Scientist: The target is an acyltransferase from Myxococcia.

Target sequence: MTWLARLILKMGGWKDTIGAPPKDIKKAVIIAAPHTSNWDFVYMICFAKVFGLKLNWMGKHTLFSPPLGWLMRLLGGVPIDRRKPGGMVAQMAEQFQNREVFMLAIPPEGTRKYVDKWKSGFYVIAKEANVPILPSVLDFGTREGGFAPPLYPSDDVKADMDVLREVYKGRVGLYPEKTGKVYISLEEKQD

Starting minibinder: MSKKTKKLIKRIILIILAIILVIESIFEENNNGSGSSEESEFLASLLYDLLKELADTIKKLKKQ

The predicted pose of the binder on its target:
């Protein structure tokens, strides 16, 4: 419901000044950043609905842990264990091959708690699937939101990350102290 | 009403609207045939966290 998304953005004081994503992109890895709270996802869903994007998400098996586990099972949920590393990258790349439209949203911080750097998964998936990275920007300091121009992964990880660092420069999440550093360990291994 | 009470009420309304948005998004995923259990689990996790936040905010309002 696009009207509900607009209402939530208005009540949250959000402005769509960052911009709309290009209409011709059907497959991308969307960065959900800064990610310091669940409201990052709520407002990102709102902007996606306003711009006509249909987001896809990676699931977590921890949903079935107490105290909510009984409720989730009552609603018909089935726990799925996705703790196989490396297999997730291949599984997501396969999803991109099997779908005409696939917009995979990934929080590169991986958690709402403070981390000192981003995880590399968003970059590796985008490169393996040969799709652009579409940065979602939600600045809780200025209440500006939207999507920055797409980034096509190159052979130069540091240069690609320099683009992302400029996109997120000065941007903060709802809890600024939990905003992670725009940096991935893959940059260290480039020479 | 105090400013604190008005702020809490507005926050409760916003959380309820966000919960409705997430429920609608869960139905959209199921109806579009994209029905991956991973995508449904993520949205359900978000729903759980919003319900918890609603309960906590209501407790704060009752203490006003």
């Amino acid at each position: 419901m696009t009207w509900l998304a607009r209402l939530i953005l208005k009540m949250g004081g959000w402005k769509d000044t960052i911009g709309a994503p290009p209409k011709d992109i059907k497959k991308a890895v969307i960065i959900a950043a800064p990610h310091t709270s669940n409201w990052d996802f709520v407002y990102m869903i709102c902007f996606a609905k306003v711009f006509g994007l249909k987001l896809n998400w990676m699931g977590k098996h921890t949903l079935f842990s107490p105290p909510l586990g009984w409720l989730m099972r009552l609603l018909g949920g089935v726990p799925i264990d996705r703790r196989k590393p490396g297999g997730m990258v291949a599984q997501m790349a396969e999803q991109f091959q099997n779908r005409e439209v696939f917009m995979l949203a990934i929080p590169p911080e991986g958690t709402r708690k403070y981390v000192d750097k981003w995880k590399s998964g968003f970059y590796v998936i985008a490169k393996e699937a040969n799709v652009p990275i579409l940065p979602s920007v939600l600045d809780f300091g200025t209440r500006e939101g939207g999507f920055a121009p797409p980034l096509y992964p190159s052979d130069d990880v540091k240069a690609d990350m320099d683009v992302l660092r400029e996109v997120y420069k000065g941007r903060v999440g709802l809890y600024p102290e939990k905003t992670g550093k725009v940096y991935i360990s893959l940059e260290e291994k480039q020479d | 009403m105090s400013k604190k009470t008005k702020k809490l009420i507005k926050r409760i309304i916003l959380i309820i609207l966000a919960i409705i948005l997430v429920i609608e998004s869960i139905f959209e995923e199921n109806n579009n045939g994209s029905g991956s259990s991973e995508e449904s689990e993520f949205l359900a996790s978000l729903l759980y966290d919003l319900l918890k936040e609603l309960a906590d905010t209501i407790k704060k309002l009752k203490k006003q």

Colleague: All structures and outcomes here are model predictions, untested by experiment.

Scientist: What does D49N do? The binder's D49, in helix 2, hydrogen-bonds to target N38 and forms a salt bridge with R112.

Colleague: It is predicted to weaken binding sharply, leaving no reliable pose. Asparagine keeps the shape but drops the charge, which probably matters here. D49 stays.

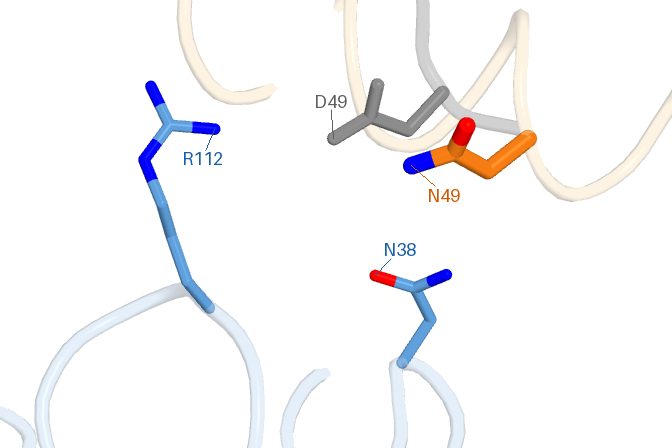
D49N beside target N38 and R112, with the old side chain gray, the new one orange and target residues blue. These views use one predicted model apiece and draw its polar contacts as dashes; the text follows the consensus of the predictions, so the two can differ.

Scientist: And I13Q, in helix 1, where isoleucine rests against target M11?

Colleague: It underperforms badly in silico, and its placement is uncertain. A polar amide is likely a poor partner for greasy methionine, so I13 remains.

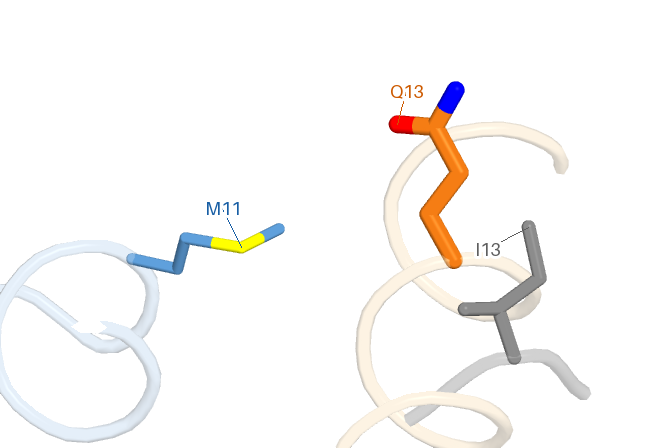
I13Q next to target M11.

Scientist: What about I13F+I20M+E38D+L46E? The original residues meet target M11, L4, R82 and N38, respectively, with E38 forming a salt bridge.

Colleague: This mutant is predicted to bind far worse and is dropped. It has no dependable pose, and the four effects can't be separated.

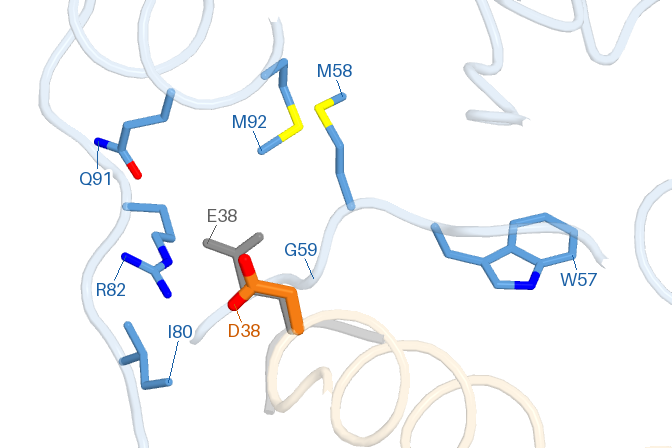
E38D overlaid on the earlier pose, near target W57, I80 and R82.

Scientist: How does E39D fare? That helix 2 glutamate lies against target N56 and W57.

Colleague: It is predicted to strengthen binding, making this the best design so far. D39 forms a salt bridge with target K54 and hydrogen-bonds to N56 and the W57 backbone. Binder S45 also gains a hydrogen bond to target K60. The shorter side chain seems to position its carboxylate better along this loop.

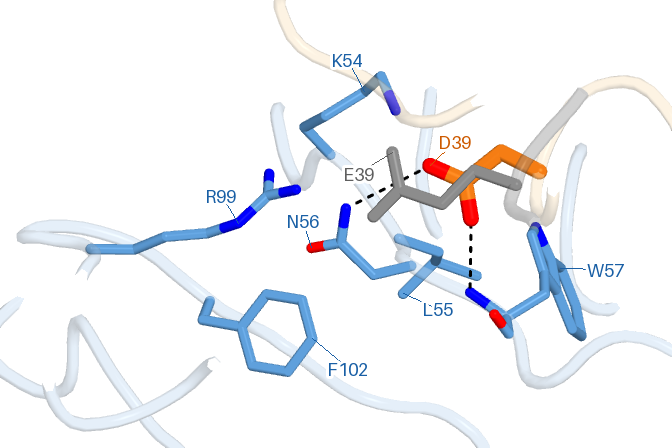
E39D with target K54, N56 and W57.

Scientist: Building on that, what about K10H? This helix 1 lysine only grazes target M11.

Colleague: Predicted binding is essentially unchanged, so K10 stays. Histidine leans on M11 and hydrogen-bonds to its backbone, but binder E38 loses its salt bridge to target R82, and binder S45 its bond to target K60. The gains and losses may cancel.

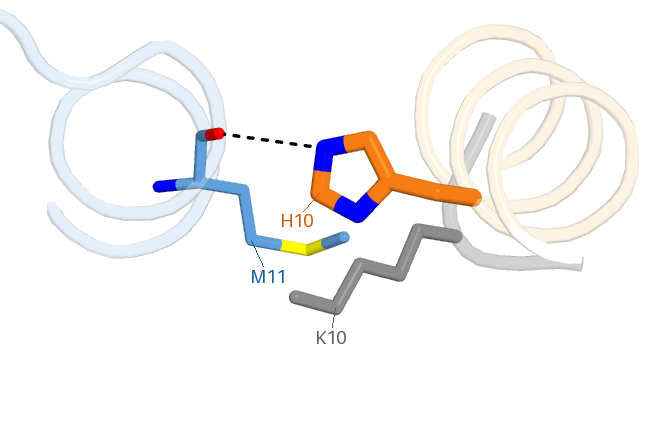
K10H beside target M11.

Scientist: Take L17Y+E28R+A44P+L47K. Binder L17 sits against target L4, L7, I8 and M11, and E28 pairs with K49. A44 touches target M72, while L47 brushes L75.

Colleague: It falls far behind the best design so far in silico, with no trustworthy placement. Proline could disrupt helix 2, and arginine could repel target K49, but neither is tested alone. None is kept.

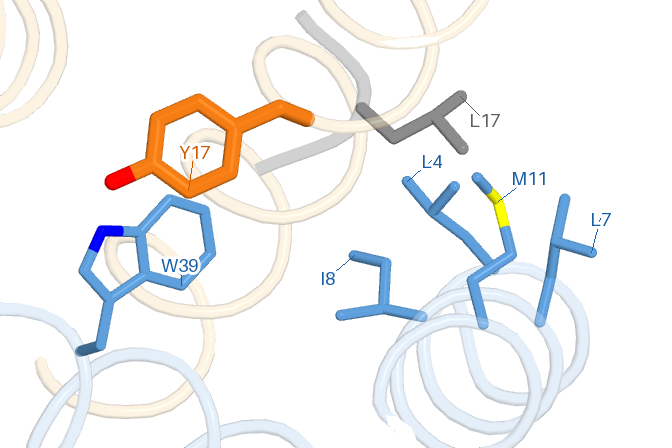
L17Y overlaid on the earlier pose, among target L4, L7, I8 and M11.

Scientist: What happens with L50I, where the helix 2 leucine contacts target W39 and V42?

Colleague: The predicted loss of binding is large, and the pose becomes uncertain, so L50 stays. Isoleucine is similarly hydrophobic but branches nearer the backbone, which suggests that shape matters here.

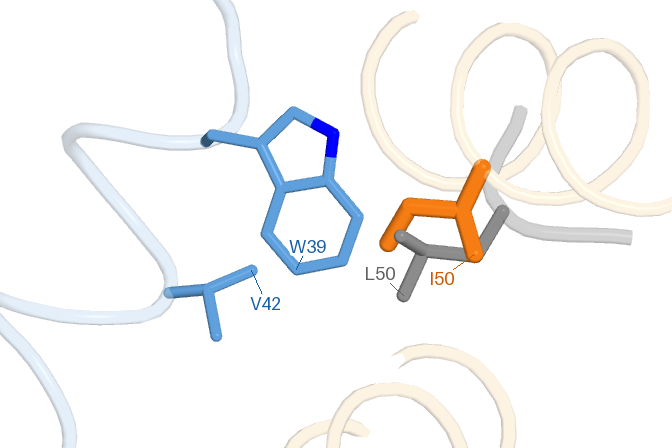
L50I with target W39 and V42.

Scientist: And L21R+E28G+E38D+L50Q? Binder L21 nestles against target L4, I8, I45 and K49, and L50 against W39 and V42. The two glutamates pair with target K49 and R82.

Colleague: Binding is predicted to be much weaker, with no clear docking arrangement, and the mutant is set aside. Putting polar groups at two hydrophobic contacts is a plausible cause, though losing E28's charge could also contribute.

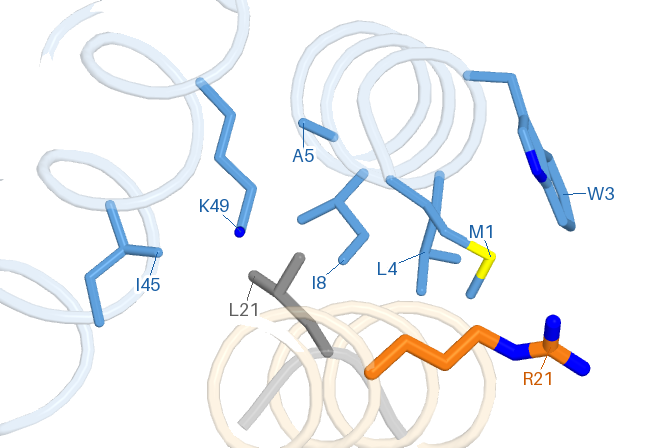
L21R overlaid on the earlier pose, near target L4, I8, I45 and K49.

Scientist: How about K10H+I15T+S25T+L43Y? Binder K10 skims target M11, and I15 rests on W39. S25 lies just within reach of target I45 and K49, and L43 of I45.

Colleague: It outperforms the best design so far in silico and takes its place. Y43 lies against target I45 and W57, hydrogen-bonding to the latter, while T25 hydrogen-bonds to K49. H10 bonds to the target M11 backbone, and T15 keeps the W39 contact. Binder E29 now reaches target K54, though some leucine contacts with M11 and V42 disappear. Filling loosely held sites may help, but no single mutation can take the credit, and K10H alone made little difference.

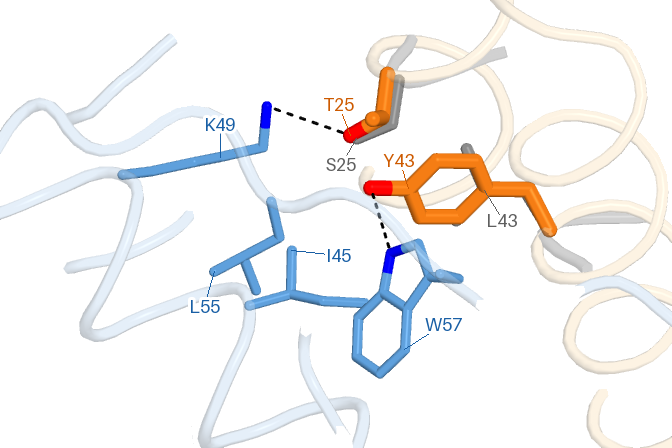
L43Y and S25T with target I45, K49, L55 and W57.

Scientist: From there, what of E28Y+F42I+A44N+L46H? Binder E28 pairs with target K49, and F42 meets F41 and W57. A44 touches target M72, and L46 touches N38 and F41.

Colleague: This one is predicted to bind far worse and can't be placed with confidence. Losing a salt bridge and an aromatic contact together may be costly, though the cause isn't isolated. All four originals stay.

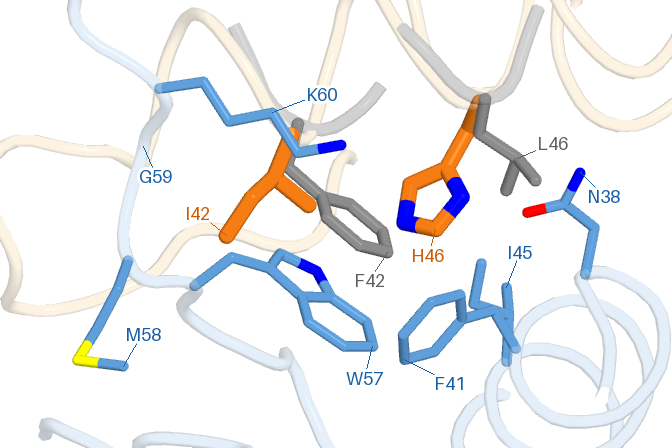
L46H and F42I overlaid on the earlier pose, near target N38, F41 and W57.

Scientist: Then T25Y+E28M+L46Y+E53M? Binder T25 and E28 both engage target K49, L46 lies against N38 and F41, and E53 hydrogen-bonds to W39.

Colleague: It underperforms heavily in silico, without a credible pose, and is discarded. Lost polar contacts or crowding by the tyrosines could explain that.

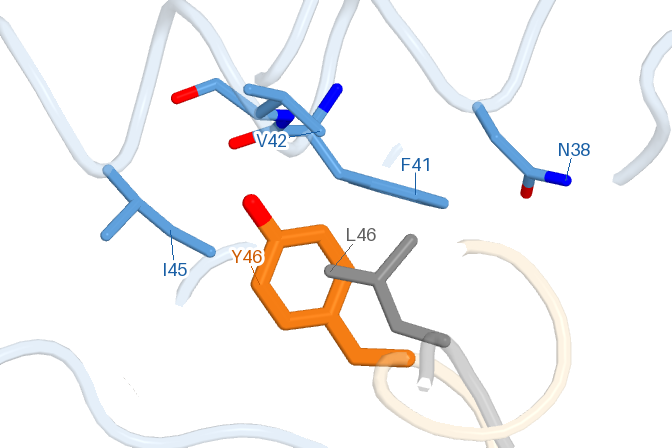
L46Y overlaid on the earlier pose, near target N38, F41, V42 and I45.

Scientist: What does L21Y do alone? That helix 1 leucine now contacts target L4, A5, I8 and K49.

Colleague: It is predicted to weaken binding greatly, so L21 remains. Tyrosine keeps those neighbors and adds target I45 and C46, yet binder T25 loses its hydrogen bond to target K49, and binder E29 its contact with target K54. The larger ring may push helix 1 out of position.

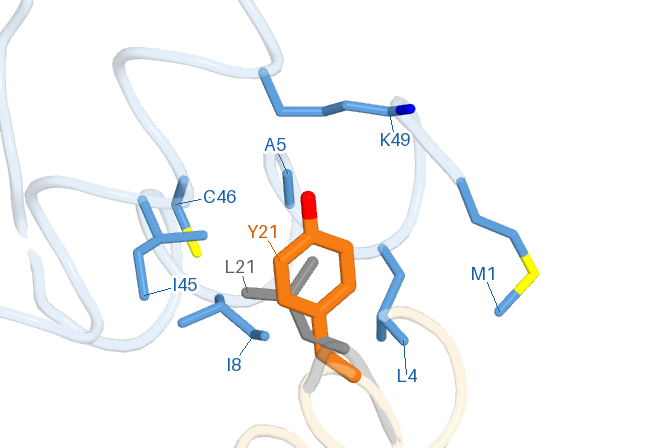
L21Y among target L4, A5, I8, I45, C46 and K49.

Scientist: And E38G, in helix 2, where the glutamate now leans on target M58?

Colleague: The predictions show about the same binding, and E38 is retained. Glycine makes only faint contact with target W57, M58, G59 and I80. Binder G35 gains a backbone hydrogen bond to target R99, and D49 regains its R112 salt bridge, while binder E41 loses one to target R82, and Y43 and Y48 lose some packing. E38's side chain appears dispensable here.

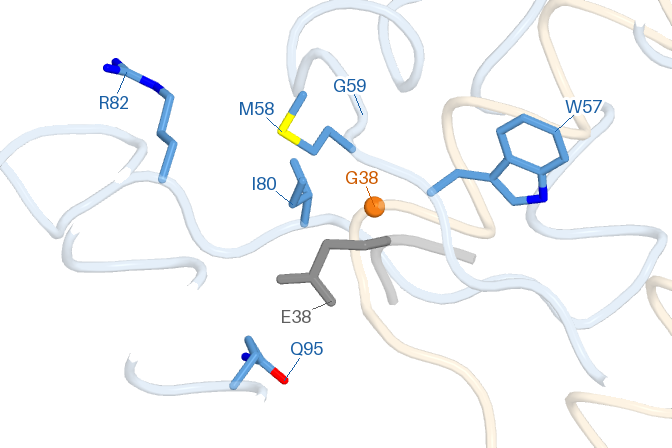
E38G near target W57, M58, G59 and I80.

Scientist: What about S37A? This helix 2 serine hardly reaches target I80 and R82.

Colleague: It comes out about level in silico, so S37 stays. Alanine settles against I80, but that small contact probably adds little.

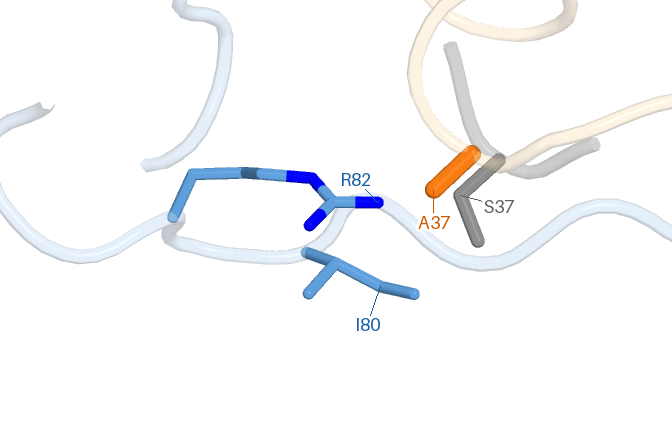
S37A beside target I80 and R82.

Scientist: And S40A, also in helix 2, where serine has no lasting contact with the target?

Colleague: Predicted binding hardly moves, and S40 is kept. Alanine just brushes target M72. Binder D49 recovers its salt bridge with target R112, while D39 loses some packing against target N56. The position seems peripheral.

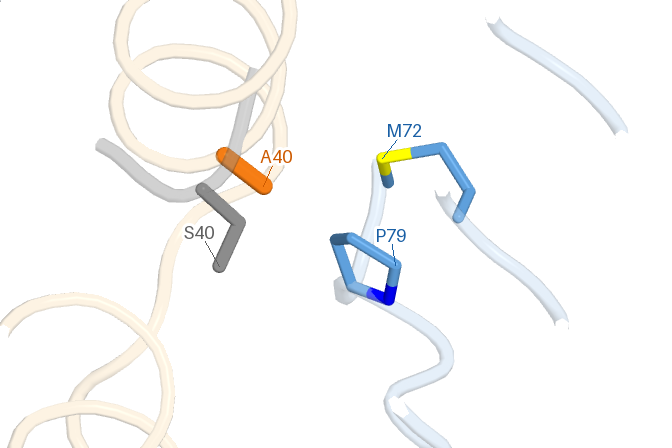
S40A near target M72 and P79.

Scientist: Which design is best overall?

Colleague: The one carrying K10H+I15T+S25T+E39D+L43Y. It is predicted to bind far better than the start, with a confidently modelled interface.

Final sequence: MSKKTKKLIHRIILTILAIILVIETIFEENNNGSGSSEDSEFYASLLYDLLKELADTIKKLKKQ

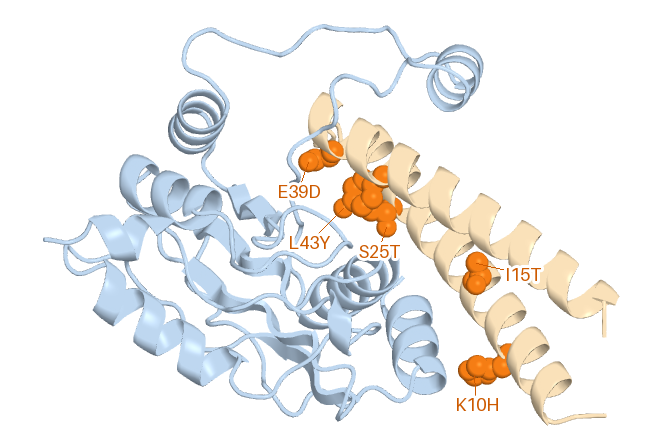
The final complex, with the target pale blue, the binder pale orange and side chains that differ from the start as orange spheres.

Scientist: So what does this target want from a binder?

Colleague: The predictions favor a closely fitted hydrophobic face. Binder I13, L14, L17, I20 and L21 cover the target helix bearing L4, I8 and M11, while A18 and L50 meet target V42. Aromatic binder residues F42 and Y43 lie against target W57.

Around that face, they favor short acids at binder positions 39 and 49, facing the target's K54 to W57 loop and N38, respectively. Binder T25 and E28 engage target K49, and E53 hydrogen-bonds to target W39, though none of these three is tested alone. Binder positions 10, 37, 38 and 40 tolerate the single mutations tried.

The predictions argue against neutralizing binder D49, putting a polar amide at 13, or swapping leucine for tyrosine at 21 or isoleucine at 50. Fit appears to matter more than extra contacts.